A phenylalanine on a helix, with a leucine one turn away and charged side chains all around, is the landmark of this site on a CRM domain-containing protein from Thermoprotei. The binder is a nanobody, numbered sequentially along its chain rather than by an antibody scheme. Every structure here is computed, and every statement about binding is inferred from those models, not measured.

Target sequence: MSSEKEFRRKLERRDVNRIMSTEKAVIRIGVKGLTEGLLNEIKRQLNARGVIKIRVLKSVREKITEEDLKEFLRKINARIISRRGYVYLVAKT

Starting nanobody: EVQLVESGGGLVQAGESLRLSCAASGSISGAWEVGWYRQPPGKQREGVAAIIYGGSTLYAESVKGRFAISKANAKNTVYLQMNSLRPEDTAVYYCKVRFGLRDYWGQGTQVTVSS

In the starting model, the nanobody's framework and CDR2 cover the target helix carrying F7 and L11. CDR3 extends from the target's R8 and E12 to its loop around G50 and its C-terminal end.

What happens when I52A shortens a side chain in the binder's CDR2? The candidate is predicted to bind more tightly and becomes the best design so far. Isoleucine lay against the target's L11, R14 and D15, whereas alanine only grazes L11 and D15. The backbone of the binder's Y53 gains a hydrogen bond to D15, which suggests that a smaller neighbor lets the loop settle against the helix.

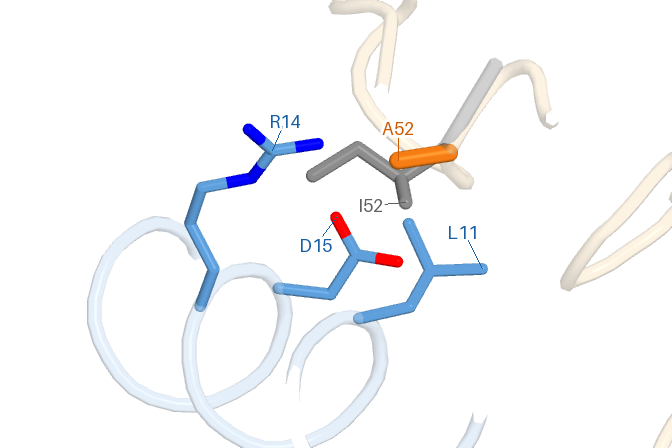
I52A beside target residues L11, R14 and D15, with the old side chain in gray, the new one in orange and the target's residues in blue. Dashes in these pictures mark polar contacts in a single prediction; some don't hold up in repeat predictions, and the text doesn't count them.

With A52 in place, how does F99W in CDR3 fare? Predicted binding is about the same, so phenylalanine stays. It rests on the target's N47, A48, R49 and G50, and tryptophan covers that stretch apart from N47. In this setting either ring seems to serve.

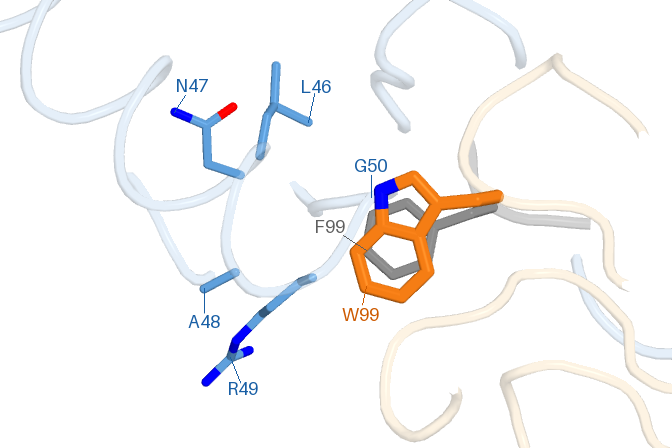
F99W with target residues L46 through G50.

What does Y53F, which removes a hydroxyl from CDR2, do? It leaves the prediction essentially unchanged and is not kept. Both rings lean on the target's I19, so the hydroxyl appears to contribute little. This position's backbone hydrogen bond to D15 disappears, while the binder's A52 packs against D15 and its W32 reaches the target's I81.

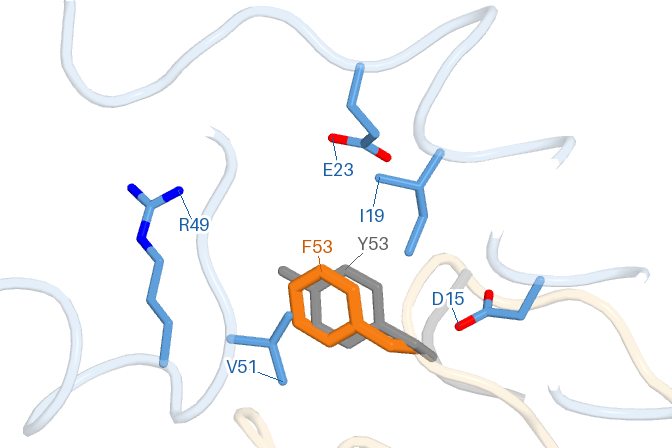
Y53F with target residues D15, I19, E23, R49 and V51.

How does an acid at position 99 compare, as F99D? This candidate is predicted to bind more weakly and is dropped. Its placement on the target is uncertain, so no new contacts can be read. Aspartate might seem a partner for the target's R49, but it probably cannot replace the broad face that phenylalanine lays on N47 through G50.

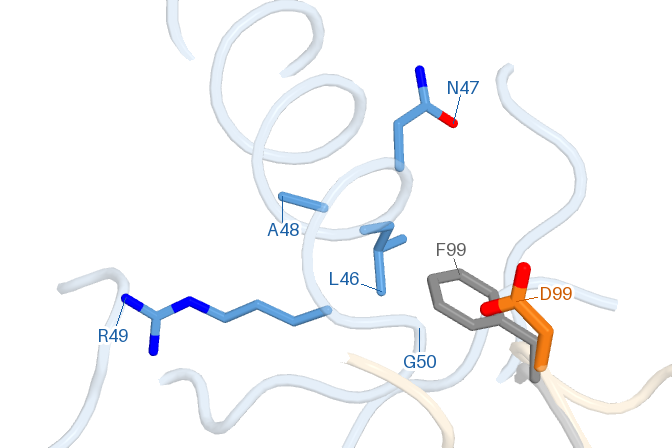
F99D laid onto the earlier design's pose, with target residues L46 through G50.

And what of G100F, one step along CDR3? Weaker binding is predicted, and glycine stays. Glycine only brushes the target's G50, V51 and K92, and the phenylalanine version yields no reliable arrangement. The ring may not fit, or the loop may need glycine's backbone freedom.

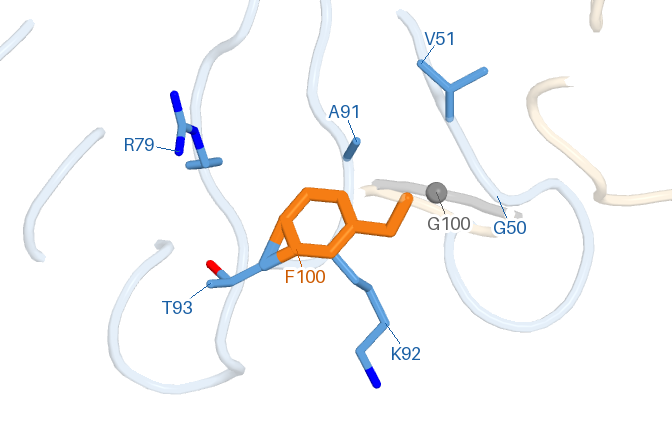
G100F with target residues G50, V51, R79, A91, K92 and T93.

What follows from R102K, exchanging one positive CDR3 side chain for another? Predicted binding hardly moves, and the replacement is set aside. Arginine touches the target's terminal T93, while lysine finds no lasting partner. That contact therefore seems to matter little.

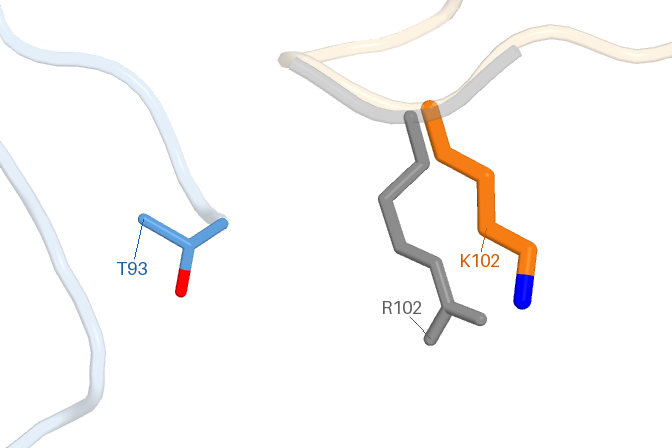
R102K with target residue T93.

How does the target receive a ring at CDR2 position 58, through L58F? The candidate is expected to bind about as well as the best design so far, which stands. Phenylalanine meets the target's F7, L11 and R14 just as leucine does, and the binder's A50 loses touch with L11. The extra bulk brings no evident benefit.

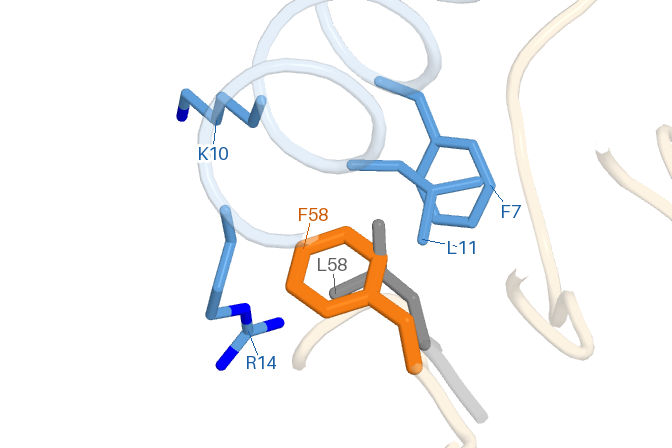
L58F with target residues F7, K10, L11 and R14.

What if that position turns polar, with L58N? The prediction is level, and leucine remains. Asparagine keeps contact with the target's F7 and L11, lets go of R14 and forms a hydrogen bond to the F7 backbone. That bond may compensate for the smaller nonpolar surface.

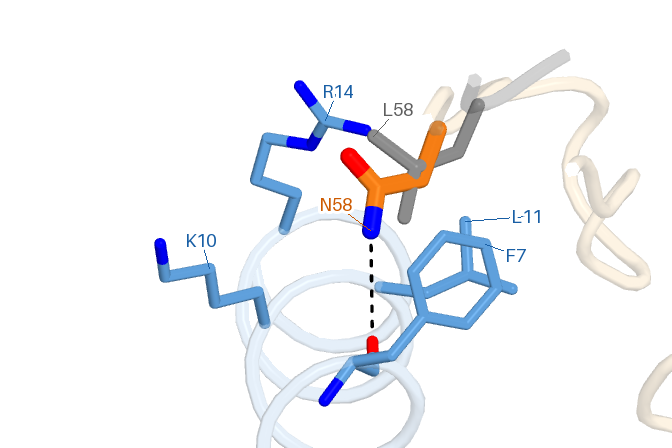
L58N with target residues F7, K10, L11 and R14.

Moving to CDR1, what comes of W32Y? No real difference in binding is predicted, so it is not carried forward. Tryptophan sits against the target's D15, V16, I19 and V51, while tyrosine keeps V51 and shifts toward E12 and I81. This partly hydrophobic surface apparently accommodates either ring.

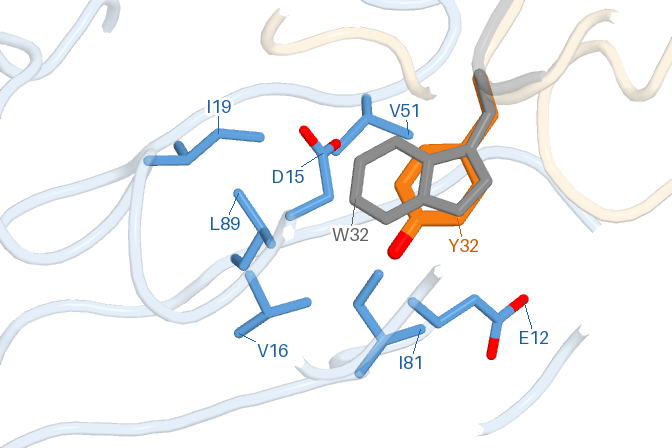
W32Y with target residues E12, D15, V16, I19, V51, I81 and L89.

What is the effect of R98W in CDR3? The candidate is predicted to bind far more weakly and is discarded. Arginine lies near the target's like-charged R8 but forms a salt bridge with E12. With tryptophan, the model cannot place the nanobody dependably. Lost charge pairing, a rigid ring in a polar spot, or both could be responsible.

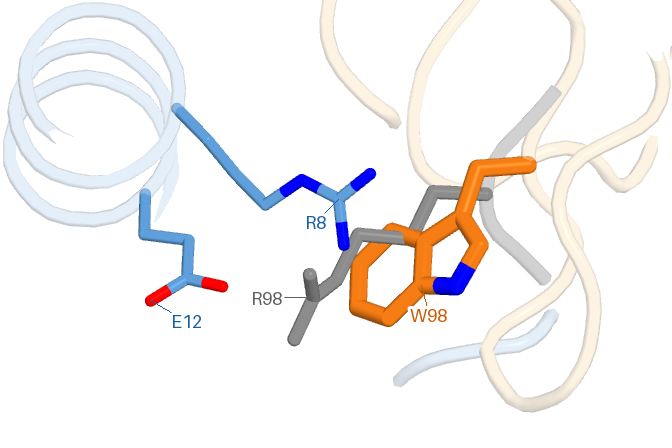
R98W with target residues R8 and E12.

How does G54K, adding a charge to CDR2, turn out? Predicted binding holds steady, and glycine is retained. Glycine skims the target's D15 and R18, whereas lysine lies along R18 and forms a salt bridge with E23. Such pairs often gain little when exposed, since water already solvates both charges well.

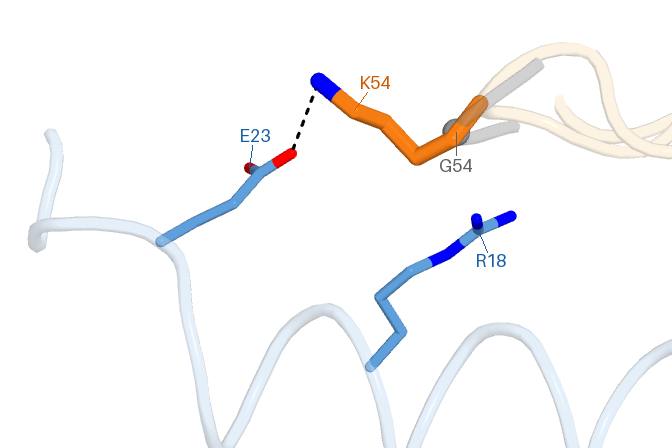
G54K with target residues R18 and E23.

What about a negative charge at position 58, with L58E? This one comes out about even in predicted binding and is not adopted. Glutamate keeps contact with the target's F7, gives up L11 and forms salt bridges with K10 and R14. The position seems to straddle nonpolar and charged surfaces, so different chemistries can trade one contact for another.

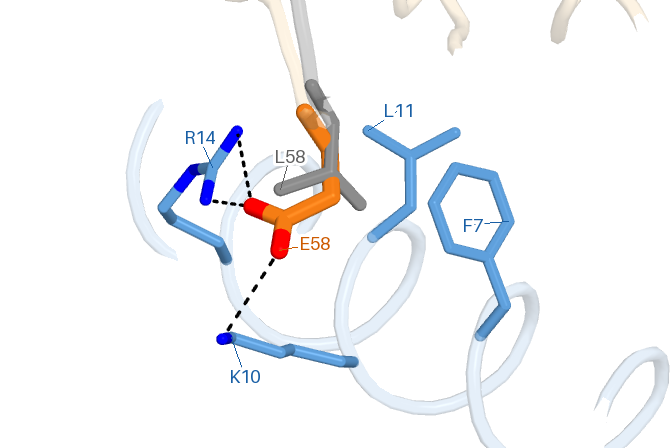
L58E with target residues F7, K10, L11 and R14.

What happens when E33N takes a charge out of CDR1? Tighter binding is predicted, making E33N/I52A the best design so far. Glutamate packed against the target's L11, which lies between the acidic E12 and D15 on the helix surface. Asparagine keeps that contact and adds a hydrogen bond to D15, so a neutral amide plausibly suits this neighborhood better than another acid. The gain comes even though the binder's R98 loses its salt bridge to E12 and its F99 slips off the target's R49 and G50.

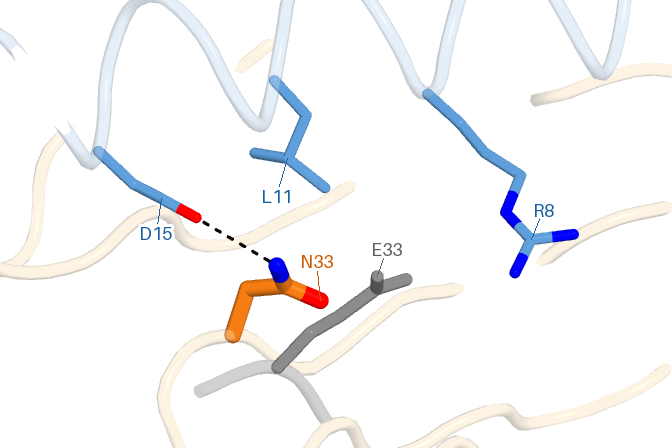
E33N with target residues R8, L11 and D15.

How does F99W fare in this new background? It is predicted to bind far more tightly and is carried forward. Here phenylalanine has no stable contact, while tryptophan lies on the target's A48, R49 and G50. The binder's G30 gains a backbone-to-backbone hydrogen bond with G50, and its N33 switches its hydrogen bond from D15 to E12. The larger ring probably restores a hold that loosened with E33N, which would explain why the same replacement made no difference earlier.

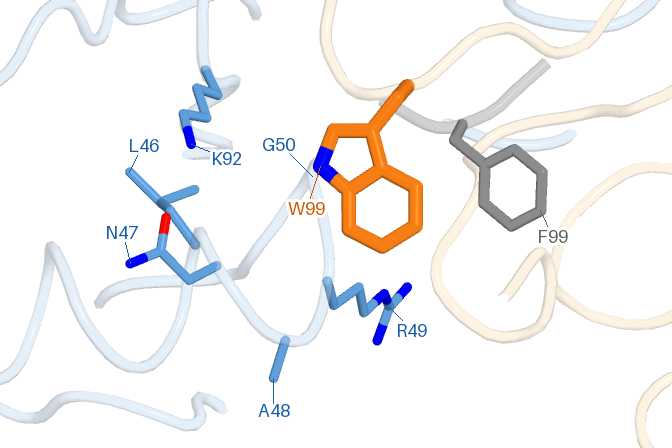
F99W in the E33N/I52A background, with target residues L46 through G50 and K92.

What does G30D in CDR1 bring? The candidate is predicted to bind more weakly, so glycine stays. Aspartate touches the target's R49, but the backbone hydrogen bond to G50 is gone. New hydrogen bonds from the binder's Y53 and G54 do not make up the difference, suggesting that glycine's close backbone approach matters more.

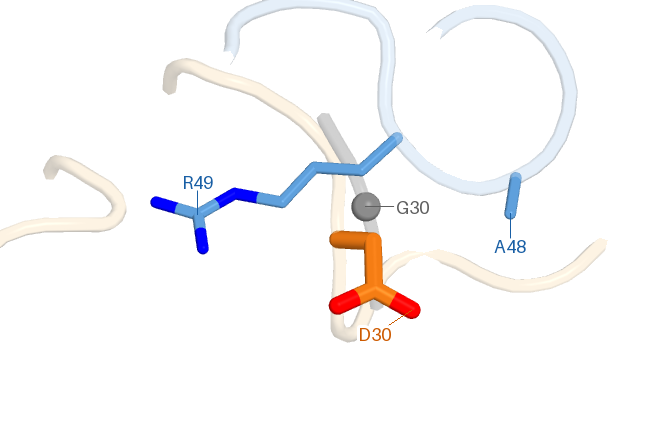
G30D with target residues A48 and R49.

How does a branched aliphatic side chain do at position 99, with W99I? Predicted binding is far weaker, and tryptophan is kept. Isoleucine makes no consistent contact where tryptophan covered the target's A48, R49 and G50. The binder's G30 also loses its bond to G50, and its N33 turns from E12 back to D15. Hydrophobicity alone seems insufficient, and the loop likely needs a wide, flat ring.

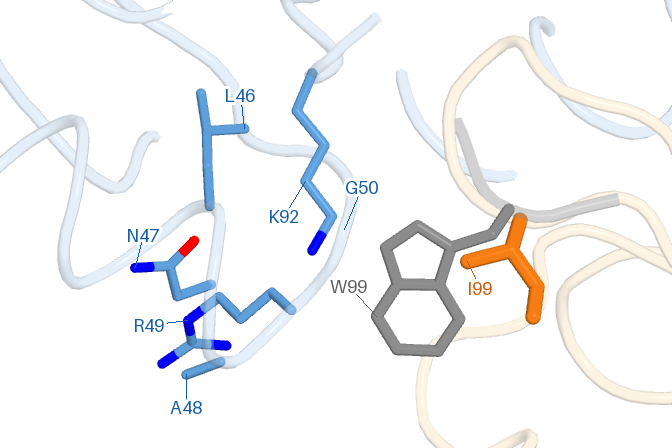
W99I with target residues L46 through G50 and K92.

The best design overall is E33N/I52A/F99W. Its interface is modelled with confidence, and it is predicted to bind far more tightly than the starting nanobody.

Final nanobody: EVQLVESGGGLVQAGESLRLSCAASGSISGAWNVGWYRQPPGKQREGVAAIAYGGSTLYAESVKGRFAISKANAKNTVYLQMNSLRPEDTAVYYCKVRWGLRDYWGQGTQVTVSS

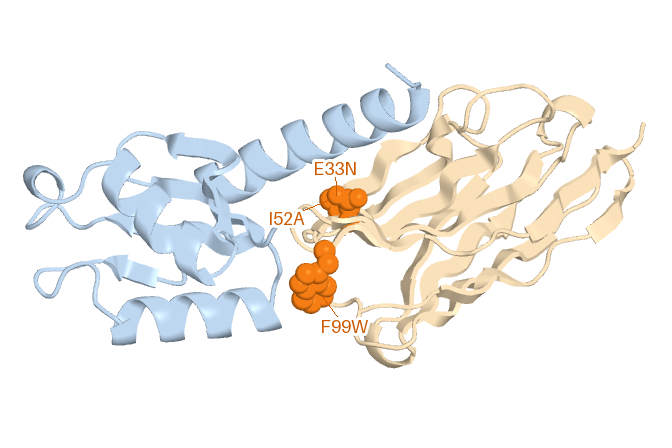
The whole final complex, with the target in pale blue, the binder in pale orange and the side chains that differ from the start as orange spheres.

The predictions favor a binder that holds both the target's helix and its A48 to G50 loop. Along the helix, they favor a small alanine at binder position 52, neutral asparagine at 33 beside the target's acids, and arginine at 98 facing E12. At the loop, they favor tryptophan at 99 when paired with N33, and glycines at 30 and 100. The binder's Y37, R45 and W105 meet the target's E4, and its L101 pairs backbones with K92, though none of these was varied.

Binder position 58 accepts varied chemistry, 32 and 53 each accept another aromatic ring, and added salt bridges at 54 or 58 bring no predicted gain. The replacements to avoid, by these predictions, are aspartate or isoleucine at 99, tryptophan at 98, phenylalanine at 100 and aspartate at 30.